Client: The target is a GntR family transcriptional regulator: MSTQISVDLEAATAPYEQIRSQIASLINLGELVAGSKLPTVRALATDLGVAAGTVARAYKELEAEGLISSRRRAGTIVNELSEPVDAHEDLVAAVDHLWELAAAQHVDAATLKALVARRER

My starting antibody Fv, with heavy (HC) and light (LC) chains each numbered sequentially, is: VH: EVQLVQSGAEVKKPGESLKISCKGSGYTFTDHWIGWVRQMPGKGLEWMGIINPGNSLTRYSPSFQGQVTISADKSITTAYLQWSSLKASDTAMYYCARGDKDLGVVVFGLWGQGTLVTVSS VL: DIVMTQTPLSSPVTLGQPASISCRSSQSLEEYPGKTFLSWLQQRPGQPPRLLIYEVSNRFSGVPDRFSGSGAGTDFTLKISRVEAEDVGVYYCMQDEDLPVTFGGGTKVEIK

This is the structural model for those sequences.
């Protein structure tokens, strides 16, 4: 999980919101399935190099959104989604194909990300 | 014995470069974040930043971003704090400290002895 | 940045008597699930800081039980039940609710 999340302290978005939004995306895209355990607040804070309170706030907001639950002995777990995971399968497949095309055309990752951002609707 | 041993006191002139060191011993160096704390003469404590020696991920206080460089060489279990161009206002005691795995990256259970840096014309 | 304010600045104490140090944060340090990210450090004369208390009230390894911490929200207290000569020094509160880490200005405990 910590390899799937990054924090940029120089970004305009607050660190706790960066953590919250990335975990929410992993849950909503099915990368973290219902019943999965999240790291403890302190374990994730150690992996990301942020204050424990920063991770704690992100978890609080994820729980308020209904995406996770705190269980006394089971830790923090991912809740069942209200929408089916497969609602995004086509999007994920399209993104995978985009990366395949970029590799075939020798387009580096930074250039591909800029193309995607430039085409935002 | 678990310890952090810092390099000796420095007397420098404004504009000179400096790199001070913090050697960890008696524990697995890459398992713990290392932080740097400044204490100006007769003043309190200021958190400067932290580094993960295992992957070199570094976090700076905004007050010190761009003013110093924090680095580590895990092959010799040593963390560093360096200036490219010292100012008289850099005169202070500098401590390195080790994060506790169970308490997080900035709750320091182990401290070095300090390095006094004096910058004067 | 979270501002940490300590009072008093200096606390002269008779040996064997209690000492009490206050710390106030500019915002709540309480967070999910009921953790509070406040620590206390001791710095004896000529020595590096040393961790005394973490998460408001938990004594770090090797810290005598005459040191106790309490508080909630934005208001915190460190108490020394019976001050000993070795307790002379400056005491700092510290928060790890958010980066950058910030410290109180310090409270000097001294024997009168």
């Amino acid at each position: 999980m910590s390899t799937q999340i990054s924090v940029d302290l120089e970004a305009a978005t607050a660190p706790y919101e960066q953590i919250r939004s990335q975990i929410a995306s992993l849950i909503n895209l099915g990368e973290l399935v219902a019943g999965s355990k999240l790291p403890t607040v302190r374990a994730l804070a150690t992996d990301l190099g942020v204050a424990a309170g920063t991770v704690a706030r992100a978890y609080k907001e994820l729980e308020a959104e209904g995406l996770i639950s705190s269980r006394r002995r089971a830790g923090t777990i991912v809740n069942e989604l209200s929408e089916p995971v497969d609602a995004h399968e086509d999007l994920v497949a399209a993104v995978d194909h985009l990366w395949e095309l970029a590799a075939a055309q020798h387009v580096d990752a930074a250039t591909l990300k800029a193309l995607v951002a430039r085409r935002e609707r | 014995e678990v310890q952090l041993v810092q390099s000796g006191a420095e007397v420098k002139k404004p504009g000179e470069s400096l790199k001070i060191s913090c050697k960890g011993s008696g524990y697995t160096f890459t398992d713990h974040w290392i932080g740097w704390v400044r204490q100006m003469p007769g003043k309190g404590l200021e958190w400067m930043g932290i580094i993960n020696p295992g992957n070199s991920l570094t976090r700076y206080s905004p007050s010190f971003q761009g003013q110093v460089t924090i680095s580590a060489d895990k092959s010799i279990t040593t963390a560093y704090l360096q200036w490219s161009s010292l100012k008289a206002s850099d005169t202070a005691m500098y401590y390195c400290a080790r994060g506790d795995k169970d308490l997080g990256v900035v709750v320091f259970g182990l401290w070095g002895q300090g390095t006094l840096v004096t910058v004067s014309s | 940045d979270i501002v940490m304010t300590q009072t008093p600045l200096s606390s002269p104490v008779t040996l064997g008597q209690p000492a009490s140090i206050s710390c106030r944060s500019s915002q709540s340090l309480e967070e999910y699930p009921g953790k509070t990210f406040l620590s206390w450090l001791q710095q004896r004369p000529g020595q590096p800081p040393r961790l005394l208390i973490y998460e408001v009230s938990n004594r770090f390894s090797g810290v005598p039980d005459r040191f106790s911490g309490s508080g909630a929200g934005t208001d915190f207290t460190l108490k020394i039940s019976r001050v000993e000569a070795e307790d002379v020094g400056v005491y700092y509160c510290m928060q790890d609710e958010d980066l950058p880490v910030t410290f109180g200005g310090g409270t000097k405990v001294e024997i009168k």

Consultant: Every structure and effect on binding here is a computed estimate, presumably reasonable but not measured.

Client: What is the expected effect of HC R59H, HC L103Q and LC E55Q together?

Consultant: They are expected to diminish binding. In the parent, HC R59 hydrogen-bonds to the backbone of target V7, L48 and G49. Target R42 makes a hydrogen bond with the HC L103 backbone and a salt bridge with LC E55. The mutant has no reliable pose, and no single mutation can be blamed.

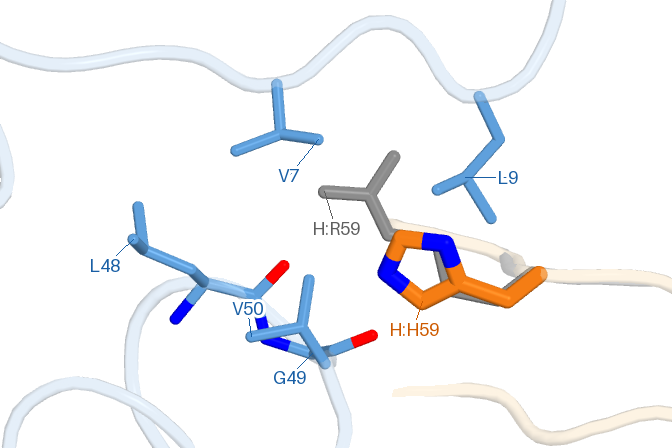
HC R59H, overlaid on the parent's pose, with the old side chain gray, the new one orange, and target V7, L9, L48 and G49 blue. The close-ups each come from a single predicted structure, whose polar contacts are dashed; the discussion ignores those that don't recur across predictions.

Client: Is HC R59N alone an upgrade?

Consultant: No, it's a predicted downgrade, with no dependable pose. Asparagine can form hydrogen bonds, but is probably too short to reach from CDR-H2 to the target backbone as arginine does.

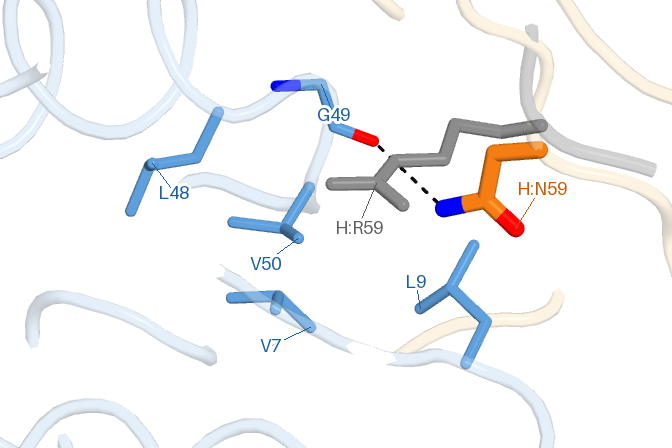
HC R59N beside target V7, L9, L48 and G49.

Client: I only have budget for mutants that improve binding. Does LC E30L qualify?

Consultant: It qualifies; predicted binding rises sharply. This CDR-L1 glutamate has no stable contact, whereas leucine lies against target A56, R57 and K60, taking over the first two from LC E31. Arginine and lysine have long hydrocarbon stems, which may explain why a nonpolar residue suits this charged helix. This mutant becomes the parent.

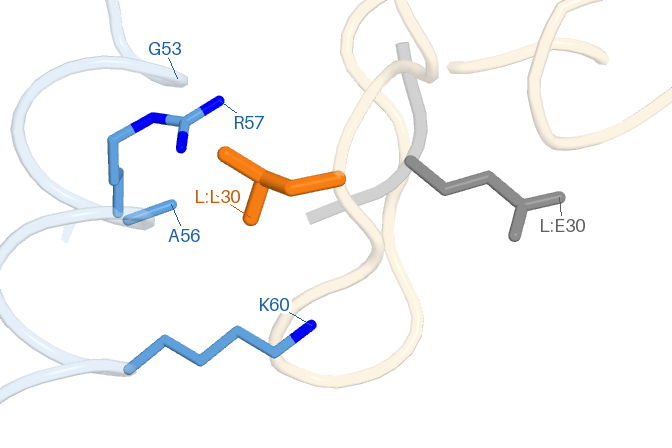
LC E30L beside target A56, R57 and K60.

Client: Where does HC R59L with LC F37Q and LC E97Y land relative to that parent?

Consultant: Far below it in the predictions, with no trustworthy pose. It removes the backbone-binding arginine, the LC F37 ring that rests on target R42, A52, G53 and A56, and the LC E97 charge that pairs with target R57. Any of these losses could contribute.

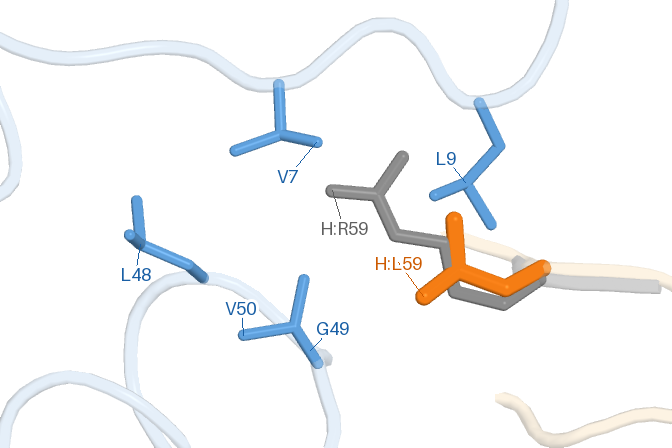
HC R59L, overlaid on the parent's pose, near target V7, L9, L48 and G49.

Client: What should I expect from LC F37H?

Consultant: Weaker predicted binding. Of phenylalanine's partners, histidine keeps only target A52, and HC V105 also loses touch with target G49. A smaller, more polar ring seems a poorer cover for this alanine- and glycine-rich surface.

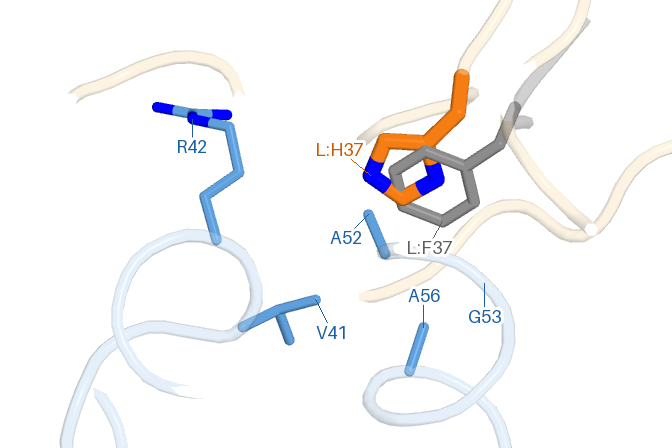
LC F37H beside target R42, A52, G53 and A56.

Client: Is LC D98R an upgrade over the parent?

Consultant: No, it's modelled as a sideways move, so aspartate stays. Its hydrogen bond from CDR-L3 to target T54 gives way to a glancing contact with target A51, and the backbone bond between LC D96 and target G53 goes too. The contacts don't explain why this costs so little.

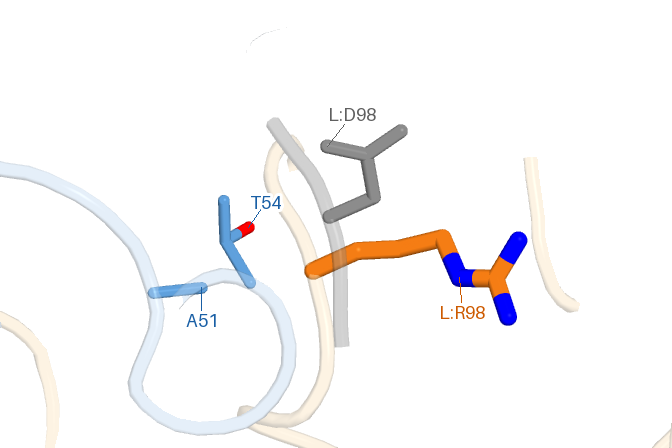
LC D98R beside target A51 and T54.

Client: Does LC P33E earn a place in my budget?

Consultant: It does; computed binding goes up. Proline only grazes target S70, while glutamate sits against it and hydrogen-bonds to both target S70 and T76. Those strand hydroxyls plausibly suit a carboxylate. LC Y32 also gains contact with target V41, although two hydrogen bonds elsewhere are lost. The mutation is carried forward.

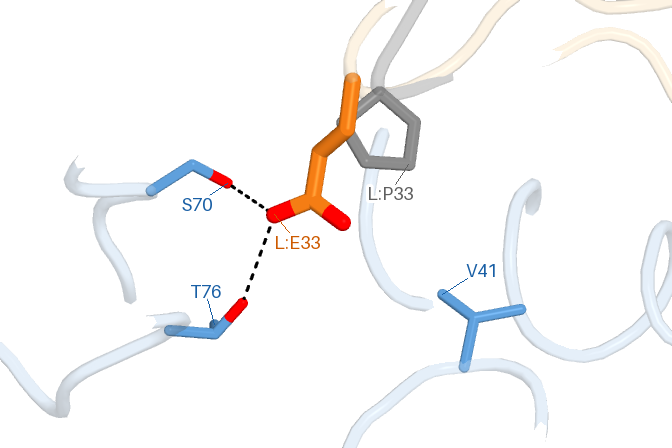
LC P33E beside target V41, S70 and T76.

Client: Where does LC Y32Q land?

Consultant: Far below the new parent in predicted binding. This CDR-L1 tyrosine nestles against target V41, A56, Y59 and K60 and hydrogen-bonds to target E63 and S70. The mutant can't be placed confidently, but glutamine presumably lacks the broad surface the ring supplies.

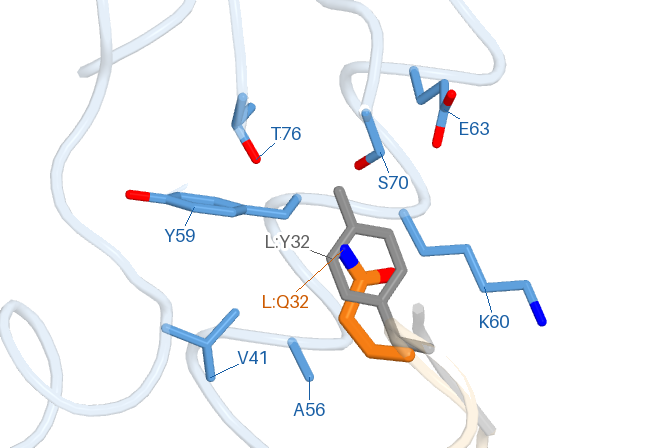
LC Y32Q among target V41, Y59, K60, E63 and S70.

Client: And the expected effect of LC Y32T?

Consultant: It is expected to diminish binding greatly, again without a settled pose. Threonine keeps a hydroxyl, but is probably too short to reach tyrosine's partners or fill its space.

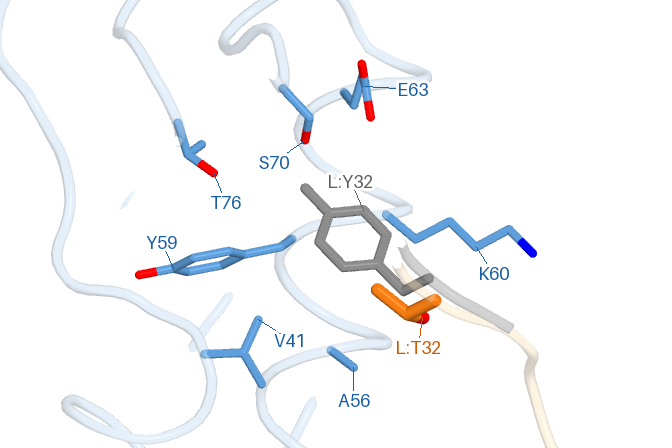
LC Y32T among target V41, Y59, K60, E63 and S70.

Client: Is combining HC R59M, HC L103E and LC Y32L an upgrade?

Consultant: No, it's a large predicted downgrade, and its pose is uncertain. Methionine cannot reproduce arginine's hydrogen bonds, and leucine lacks tyrosine's ring and hydroxyl. Both positions are sensitive on their own, but their shares here can't be separated from that of HC L103E.

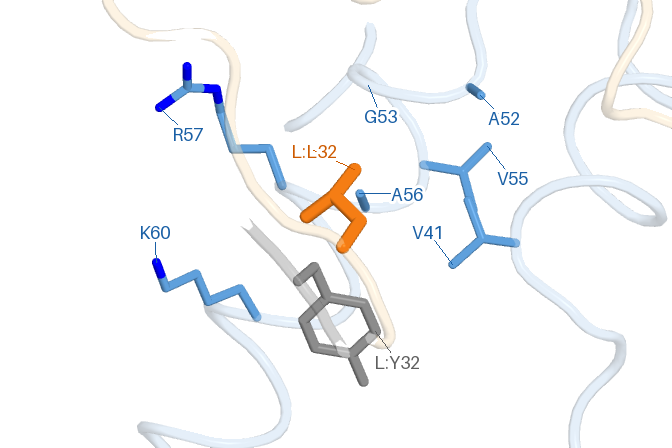
LC Y32L, overlaid on the parent's pose, near target V41, A56, R57 and K60.

Client: Does LC E97L qualify for the budget?

Consultant: It doesn't; predicted binding falls steeply. Leucine preserves the contact with target G53 and the backbone bonding to target T54, but forfeits the salt bridge to target R57. That charge pair is the likeliest cause, though other contacts also slip, including the bond from LC Y32 to target E63.

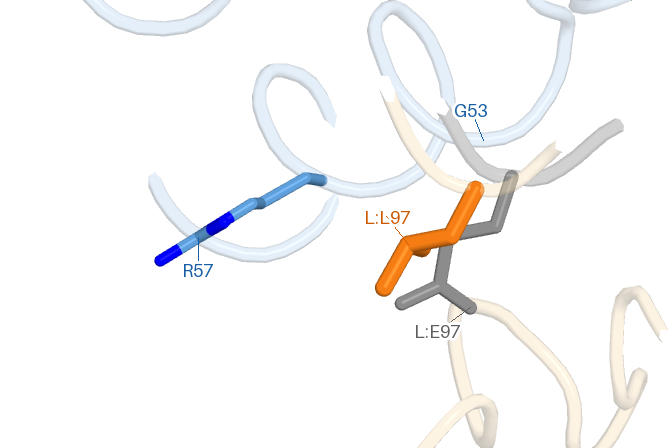
LC E97L beside target G53 and R57.

Client: Where does the mutant with HC V105I, LC E31R and LC Y32S land?

Consultant: Far below the parent, as modelled, with no credible pose. In the parent, HC V105 touches target T46 and G49, and the LC E31 backbone bonds to target K60. Losing the tyrosine could be enough, judging by its single mutants, but the other mutations aren't tested separately.

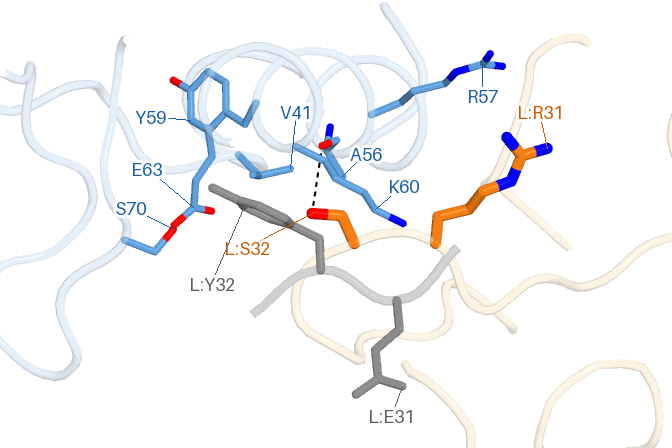
LC Y32S and LC E31R near target A56, R57, Y59 and K60.

Client: What effect is expected from HC L103I, LC L30V and LC V56A together?

Consultant: They are expected to enhance binding, and all three enter the parent. LC V30 contacts target G53 and R57, where leucine covers A56, R57 and K60. HC I103 merely brushes target R42, losing a backbone hydrogen bond, and LC position 56 has no consistent contact either way. HC R59 regains its bond to target V7 and LC E97 one to target T54, while some other contacts fade. No clear cause emerges from this mixed picture.

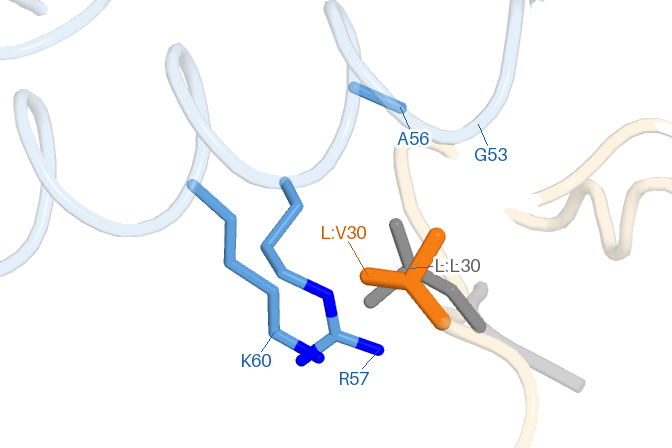
LC L30V beside target G53, A56, R57 and K60.

Client: Is HC V105P an upgrade on that?

Consultant: Yes, it's a predicted upgrade, and it is kept. In this parent the CDR-H3 valine only skims the target, whereas proline settles against the helix at target A45 and T46. LC F37 also gains target V41. Closer packing, perhaps with a stiffer loop, apparently outweighs losing the salt bridge between LC E55 and target R42.

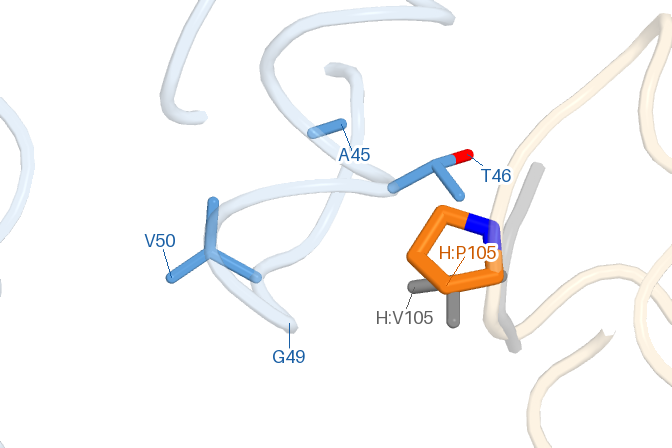
HC V105P beside target A45, T46, G49 and V50.

Client: Does the combination of LC V30K, LC F37T and LC L99V merit my budget?

Consultant: It doesn't; computed binding drops a long way. LC K30 gives up target G53 and R57 for a faint touch on K60, LC T37 retains only target A52, and LC V99 scarcely reaches target A51, which leucine covers. LC Y32 also loses target Y59 and K60. Despite a few new contacts, thinner packing along this helix probably explains the combined loss.

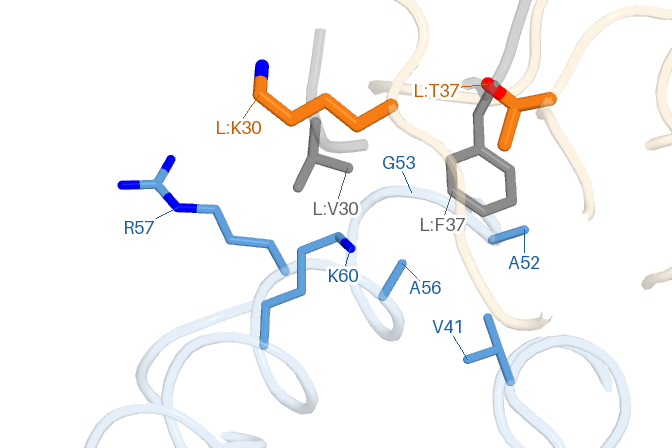
LC F37T and LC V30K near target A52, G53, A56, R57 and K60.

Client: Which design comes out best overall?

Consultant: The one carrying HC L103I and V105P with LC E30V (by way of leucine), P33E and V56A. It is predicted to bind far better than the start, with a confidently modelled interface: VH: EVQLVQSGAEVKKPGESLKISCKGSGYTFTDHWIGWVRQMPGKGLEWMGIINPGNSLTRYSPSFQGQVTISADKSITTAYLQWSSLKASDTAMYYCARGDKDIGPVVFGLWGQGTLVTVSS VL: DIVMTQTPLSSPVTLGQPASISCRSSQSLVEYEGKTFLSWLQQRPGQPPRLLIYEASNRFSGVPDRFSGSGAGTDFTLKISRVEAEDVGVYYCMQDEDLPVTFGGGTKVEIK

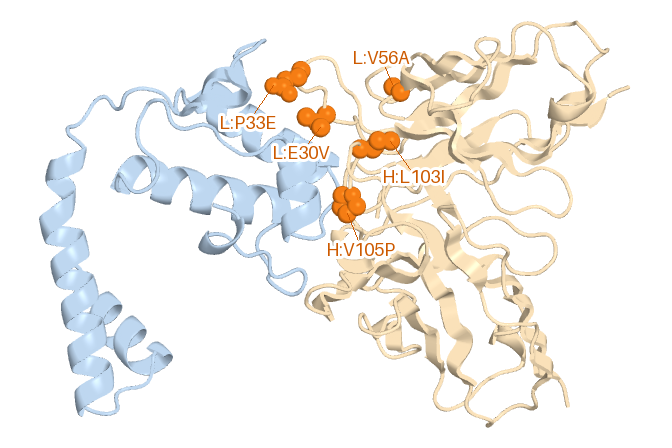
The final complex, with the target pale blue, the binder pale orange, and side chains that differ from the start as orange spheres.

Client: What does this target want from a binder?

Consultant: The predictions favor aromatic and nonpolar cover for the target helix from A52 to K60: tyrosine at LC 32, phenylalanine at LC 37, and leucine or valine at LC 30. Proline at HC 105 suits target A45 and T46.

They also favor polar side chains with definite partners: arginine at HC 59 for the backbone of target V7, L48 and G49, glutamate at LC 97 for target R57, and glutamate at LC 33 for target S70.

They argue against shortening HC R59, putting smaller polar residues in place of LC Y32 or LC F37, or making LC E97 nonpolar. Swapping glutamate for leucine helps predicted binding at LC 30, where the charge has no steady partner, and hurts at LC 97, where it has one, so check what a charge pairs with before replacing it.